Biochemist: Our target is a non-heme chloroperoxidase from Sphingobacterium, and the sequence may be only one domain of it. The binder is a 67-residue miniprotein.
Target sequence: MTERNFKSSKIRIGDISISYYIKSALTSEPTETIIFIHGFPFNKKTWKPQLESLADNVTGIAIDVRGHGNTTAGHGFFSVDVFAKDLVVFIKKLDLEQVTFMWYIHGRIYCT
Starting binder: EEYAVLKVTATLDGDILIFEFENGDVIKVNADDDYTLNIWLTEDGTISMKLNGKNSDYSEVKSIKLQ

Predicted structure:
């Protein structure tokens, strides 16, 4: 039962703290780090099944986007705007260089 | 009500985040420009991405076909 090995944590990114789950690879040299980005209006909990099913050599991280879940607030309306600098600083603070994002994408229907 | 999960490889080069999409498209985003990323699925099944920032270098919509 590896699901109980992922941890909830926070990391300060300038004026906010990003809340995230992390499940570290079971191997000493992970071959991939995946960062899961939830859609509106959800939070990192939507990715728990994916975190639980990761291969042993993969580190998984699920973040709360700015103003969602336990990440401190910005202005949210009905869409998730992801700040590129939040991603850059987060990656740097975790001492990473290359990651795979799994990004939940909403459909938008243009009304006239 | 429609949705997709986009898989993107990202490499950090200094303050530049280099996104490589499954179709081979590459987008570079400079963190210093305060860009926000707005990504959505269009009705025809393509993924569109708009970069919004104070410099507006990537303010145009880019369509990314997956598959």
């Amino acid at each position: 039962m590896t699901e109980r090995n992922f941890k909830s944590s926070k990391i300060r990114i300038g004026d906010i703290s990003i809340s995230y789950y992390i499940k570290s690879a079971l191997t000493s040299e992970p071959t991939e780090t995946i960062i899961f980005i939830h859609g509106f209006p959800f939070n990192k909990k939507t990715w728990k099944p994916q975190l639980e099913s990761l291969a042993d050599n993969v580190t998984g991280i699920a973040i709360d986007v700015r103003g969602h879940g336990n990440t401190t607030a910005g202005h949210g309306f009905f869409s998730v705007d992801v700040f590129a600098k939040d991603l850059v600083v987060f990656i740097k603070k975790l001492d990473l260089e290359q990651v795979t994002f799994m990004w939940y994408i909403h459909g938008r229907i243009y009304c006239t | 009500e429609e949705y997709a999960v986009l898989k993107v490889t990202a490499t950090l080069d200094g303050d530049i985040l280099i996104f490589e999409f499954e179709n081979g498209d590459v987008i570079k985003v400079n963190a210093d420009d305060d860009y926000t990323l707005n990504i959505w699925l269009t009705e025809d099944g393509t993924i569109s991405m708009k970069l919004n920032g104070k410099n507006s270098d990537y303010s145009e919509v880019k369509s990314i076909k997956l598959q």
Where do they meet?

Structural biologist: On the target, the site is an exposed strand, Q98 to H106, the helix from A84 to K92, and the loop just before that helix. The binder lays its strand 1 along the target strand: the backbones of A4, L6, V8, A10 and L12 hydrogen-bond with I105, W103, F101, V99 and E97. Binder strands 2 and 4 add hydrophobic side chains such as L17, F19, L37 and I39, and binder D15 forms a salt bridge with target K92. All of this, structures and outcomes alike, is computed; nothing here has been measured in an assay.

Biochemist: The starting design is our first reference. The first trial is A10->L, in the middle of strand 1. Is this variant predicted to be the better binder?

Structural biologist: No, it is predicted to be much worse, so the reference stays. A10 pairs with the backbone of target V99 and rests its small side chain on F101. With L10, the model no longer settles on a reliable placement. Leucine is bulkier, and my inference is that there is little room for it here.

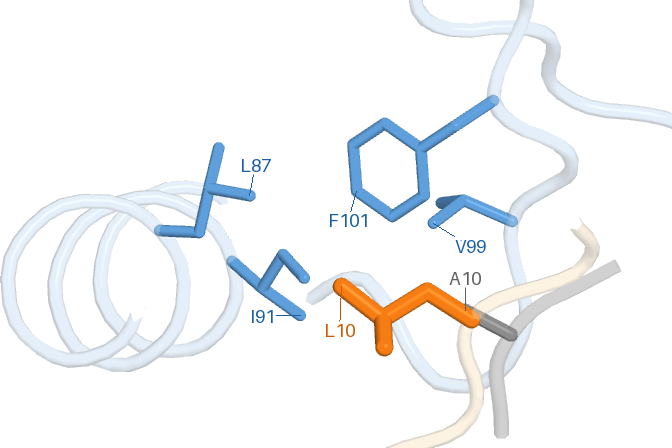
Close-up of A10->L, with the old side chain in gray, the new one in orange, and target residues L87, I91, V99 and F101 in blue. Dashes in these pictures mark polar contacts in a single prediction; some don't hold up in repeat predictions, and the text doesn't count them.

Biochemist: Next trial: E2->D, in the loop before strand 1. Does it improve predicted binding to the target?

Structural biologist: No, the prediction is roughly neutral, and the reference is unchanged. E2 meets target G107 through a backbone hydrogen bond, and D2 keeps it. Both side chains are acidic, differing only in length, which probably explains why so little changes.

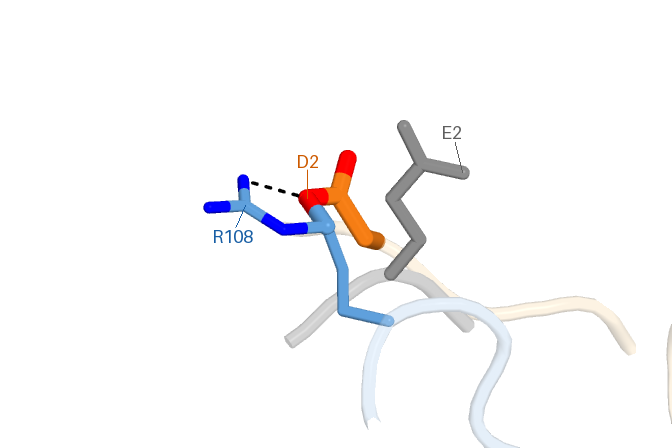
Close-up of E2->D, with target residue R108.

Biochemist: Now a double mutation, L6->A with L41->F. Does it leave the binder predicted to bind better or worse than the reference?

Structural biologist: Much worse, so neither mutation is kept. L6, in strand 1, pairs with the backbone of W103 and packs against I105; L41, in strand 4, pairs with the backbone of H106. Neither contact survives in a trustworthy model. Alanine gives up hydrophobic surface facing I105, a likely cost, but the trial can't separate that from the effect of F41.

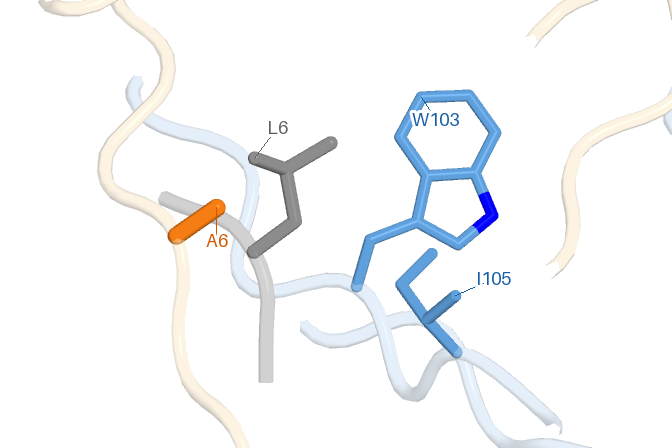
Close-up of L6->A, laid onto the earlier design's pose, with target residues W103 and I105.

Biochemist: The next trial combines A4->M, L6->N, L17->E and L37->I. If we swap them in, is the binder expected to hold the target any differently?

Structural biologist: Yes, it is expected to lose its hold badly, and the reference stands. A4 and L6 belong to the strand pairing, L17 packs on L87 and V88 of the target helix, and L37 pairs with V82 while covering W103. The variant has no dependable pose. L17->E puts a negative charge where a greasy side chain sat, a plausible problem, though four simultaneous mutations hide the share of each.

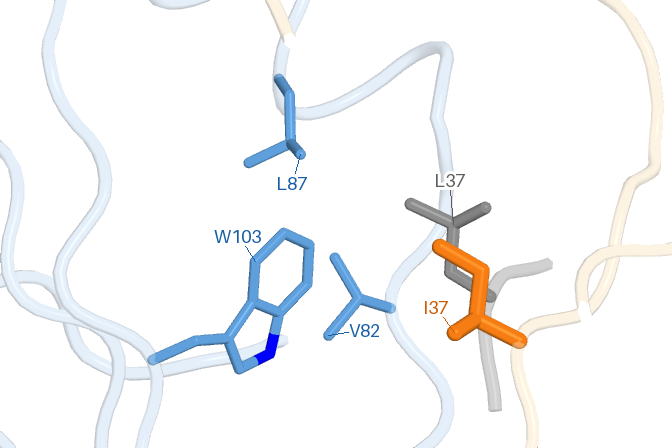
Close-up of L37->I, laid onto the earlier design's pose, with target residues V82, L87 and W103.

Biochemist: L6->Q and L12->I, both in strand 1. Where does that variant stand against the reference in predicted binding?

Structural biologist: Far behind it, so we keep the reference. L12 sits at the end of the strand pairing, bonded to the backbone of E97 and packed against V88, I91 and K92. L6 faces I105. The model loses confidence in the whole arrangement. Glutamine is polar where L6 met a hydrophobic neighbor, which may hurt; what L12->I contributes is unresolved.

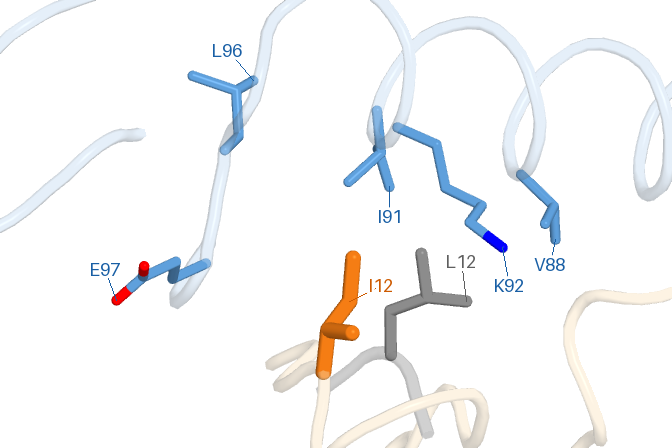
Close-up of L12->I, with target residues V88, I91, K92, L96 and E97.

Biochemist: L12->I returns, now with A4->V, L17->A and L41->A. Would swapping the reference for this variant be a predicted improvement?

Structural biologist: No, a severe predicted setback, and nothing is carried forward. L12 and L17 together cover the target helix, while A4 and L41 pair with I105 and H106. Again no pose can be relied on. L17->A and L41->A both remove hydrophobic bulk, which probably weakens the packing, but no single mutation can be blamed.

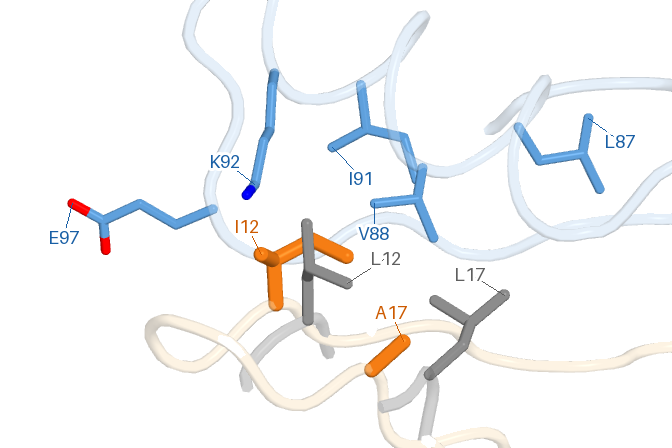
Close-up of L12->I and L17->A, with target residues L87, V88, I91, K92 and E97.

Biochemist: The next trial is E1->G, A4->T, K7->M and T9->K. Is this predicted to be the better binder?

Structural biologist: No, it is predicted to be much worse; the reference holds. E1 had no lasting contact with the target. A4 pairs with I105, K7 lies along T100 and M102, and T9 touches Q98. All of that becomes uncertain. The set moves a positive charge from position 7 to position 9, perhaps an unwelcome change, but the mutations weren't tested apart.

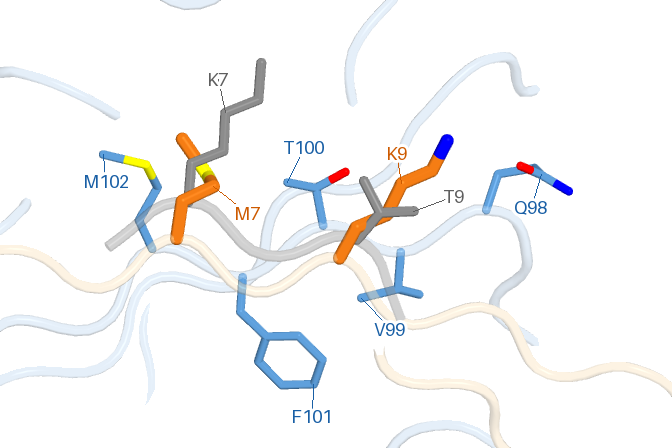
Close-up of K7->M and T9->K, with target residues Q98, V99, T100, F101 and M102.

Biochemist: V29->L and N30->D, neighbors in strand 3. Do they improve predicted binding?

Structural biologist: Yes, the prediction is plainly better, and both mutations enter the reference. The contacts don't say why: V29 packed on target A84, L29 shows no lasting contact in this model, and position 30 has none before or after. The two came together, so the credit stays shared.

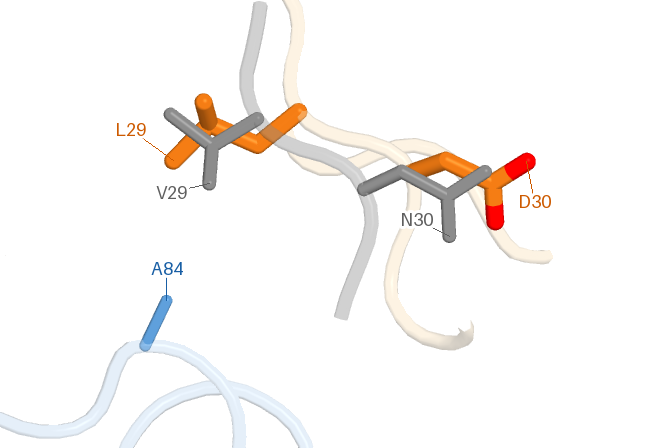
Close-up of V29->L and N30->D, with target residue A84.

Biochemist: On that new reference, T46->S in strand 5. Is predicted binding better or worse?

Structural biologist: Neither; it looks about equal, so T46 stays. Position 46 doesn't touch the target with either residue. Threonine and serine are both small and carry a hydroxyl, so a quiet result is unsurprising.

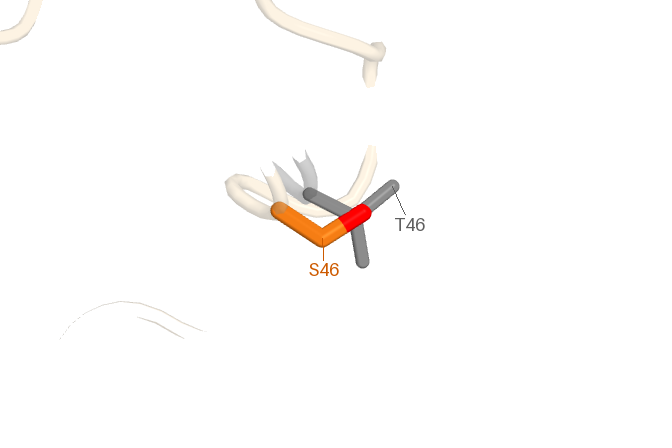
Close-up of T46->S, with no target residue near enough to be drawn.

Biochemist: Y35->D, in the loop before strand 4, with M49->Y in strand 5. Does the model expect the binder to hold on any differently?

Structural biologist: Not really; predicted binding is about the same, and the reference keeps Y35 and M49. Residue 35 hydrogen-bonds through its backbone to the backbone of A84, and that survives the change to aspartate. This probably explains the tolerance. Position 49 has no target contact either way, while L17 gains one with I91.

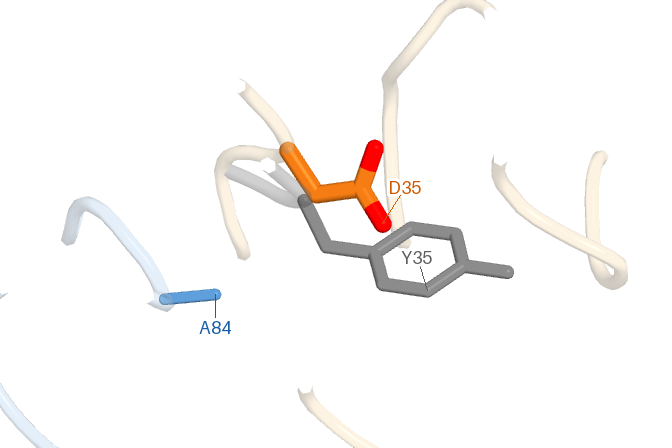
Close-up of Y35->D, with target residue A84.

Biochemist: The same pair again, joined by F19->M in strand 2 and S48->A in strand 5. Where does this variant stand relative to the reference?

Structural biologist: Ahead of it, by a plain predicted margin, so all four mutations are carried forward. F19 packed on F101; M19 packs on W103 instead. D35 keeps the backbone bond to A84, and positions 48 and 49 stay clear of the target. V8, L12 and L17 gain contacts with F101, E97 and I91, while T9 loses Q98. Since Y35->D and M49->Y were about neutral as a pair, the gain seems to need F19->M, S48->A or both, and the trials don't say which.

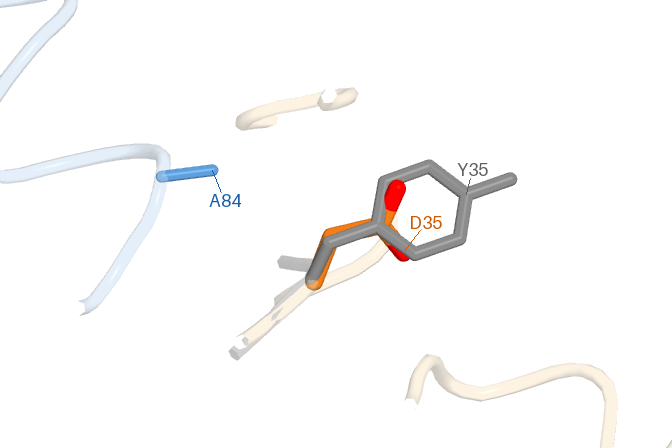
Close-up of Y35->D, with target residue A84.

Biochemist: With those four in the reference, S63->T in strand 6. Would this swap be a predicted improvement?

Structural biologist: Yes, a clear predicted one, and T63 joins the reference. This mutation is alone, so the gain is its own, yet residue 63 never touches the target. Elsewhere, M19 now reaches F101 as well as W103, A31 packs on A84, and T36 hydrogen-bonds to D81, while L17 loses I91. Any effect must be indirect, and the contacts don't reveal how it arises.

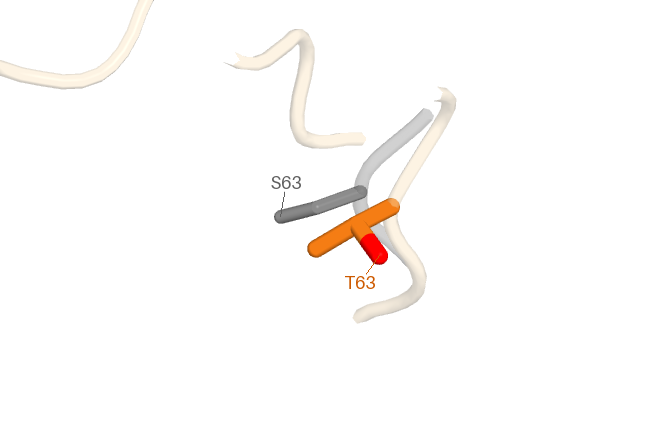
Close-up of S63->T, with no target residue near enough to be drawn.

Biochemist: L12->F, on its own this time. Is it predicted to be the better binder?

Structural biologist: No, it is predicted to be worse, and L12 stays. F12 keeps the backbone bond to E97 and still packs on V88, I91 and K92, even adding E97. Around it, though, L17 shifts from L87 to V88 and I91, and A31 lets go of A84, though N38 gains a hydrogen bond to D81. The larger aromatic ring probably disturbs its neighbors.

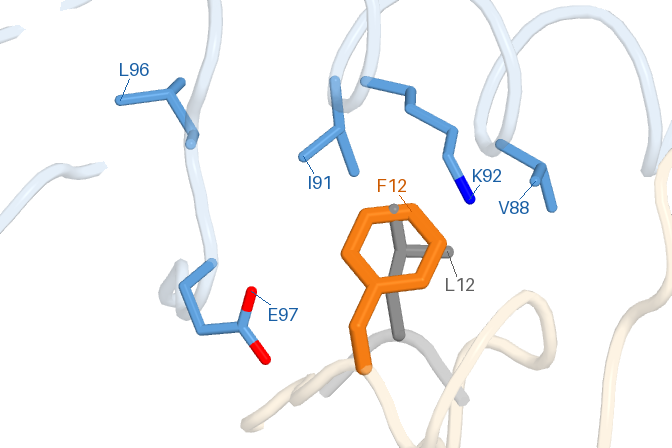
Close-up of L12->F, with target residues V88, I91, K92, L96 and E97.

Biochemist: Four at once: E2->I, A10->Y, M19->I and I47->Q. Do they improve predicted binding?

Structural biologist: No, they make it much worse, and the reference is unchanged. E2 only grazes H106 and G107, but A10 pairs with V99, M19 packs on F101 and W103, and I47 packs on I105. None of this is placed with confidence afterwards. A10->Y is a likely contributor, since the bulkier leucine was already costly there by itself, but the other three remain untested alone.

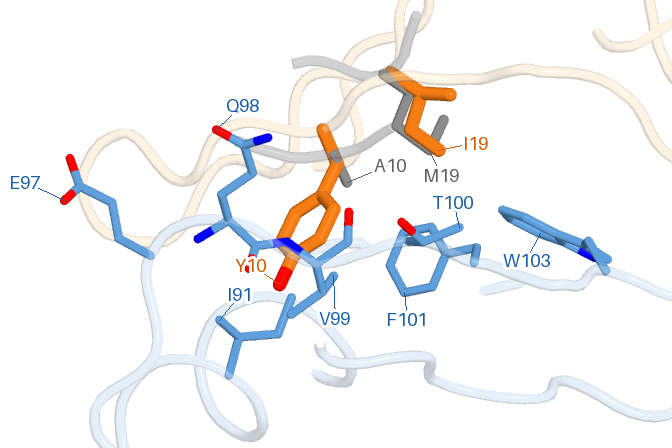
Close-up of A10->Y and M19->I, laid onto the earlier design's pose, with target residues I91, E97, Q98, V99, T100, F101 and W103.

Biochemist: T9->Y, in strand 1. Better or worse than the reference, by prediction?

Structural biologist: Worse, so T9 remains. T9 packs on Q98; Y9 turns to T100, and T11 picks up Q98. L17 trades L87 for V88 and I91, L12 loses V88, and A31 loses A84. Tyrosine is much larger than threonine, and its bulk probably forces this reshuffling.

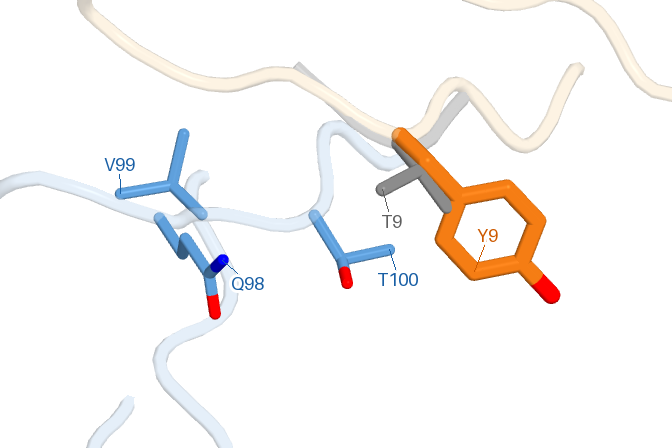
Close-up of T9->Y, with target residues Q98, V99 and T100.

Biochemist: And V5->W, also in strand 1. Is the binder expected to hold the target any differently?

Structural biologist: Yes, it is expected to lose much of its hold, and V5 is kept. V5 packs on W47, M102 and Y104; W5 keeps W47 and Y104 but drops M102. A31 also loses A84, and N52 loses its hydrogen bond to D81, while L17 gains I91. Tryptophan's size is the likely trouble: more surface, yet no better fit.

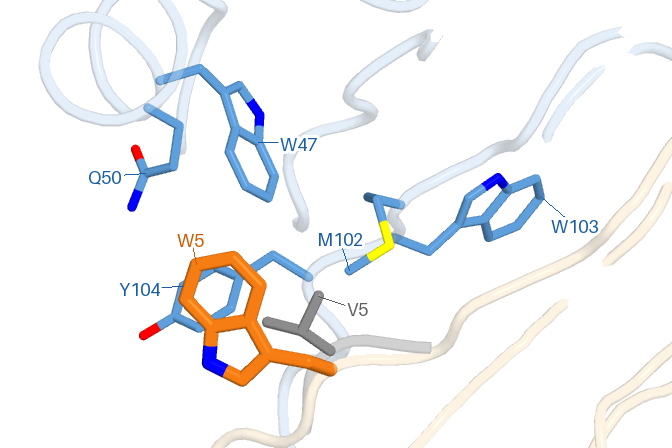
Close-up of V5->W, with target residues W47, Q50, M102, W103 and Y104.

Biochemist: So which design comes out on top?

Structural biologist: The reference that S63->T produced. It carries V29->L, N30->D, F19->M, Y35->D, S48->A, M49->Y and S63->T, and is predicted to be far better than the start, with a confidently modelled interface.
Best design: EEYAVLKVTATLDGDILIMEFENGDVIKLDADDDDTLNIWLTEDGTIAYKLNGKNSDYSEVKTIKLQ

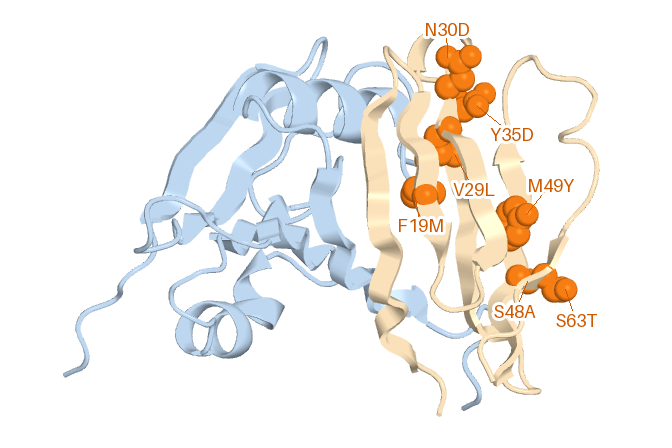
The whole final complex, with the target in pale blue, the binder in pale orange, and the side chains that differ from the start as orange spheres.

Biochemist: What, then, does this target want from a binder?

Structural biologist: The predictions favor a strand paired with target residues E97 to I105, carrying side chains that fit closely. Position 10 favors small alanine: leucine alone was costly, and tyrosine failed in company. Position 5 favors valine over tryptophan, and position 9 threonine over tyrosine. Position 12 favors leucine: phenylalanine was worse alone, and isoleucine appeared only in failed combinations.

Hydrophobic side chains suit positions 6 and 17, facing I105 and the target helix. Polar, charged or trimmed replacements there always failed, though never alone, so that lesson is tentative. Methionine at 19 serves well against F101 and W103, but it arrived with other mutations. D15, opposite K92, and T36 and N52, which hydrogen-bond to D81, look worth keeping, although none was varied.

Position 35 tolerates aspartate because its contact runs through the backbone. Away from the interface, S63->T shows that a residue touching nothing on the target can still shift the prediction. What to avoid is extra bulk along strand 1, and charge or polarity where leucines meet the target's hydrophobic surface.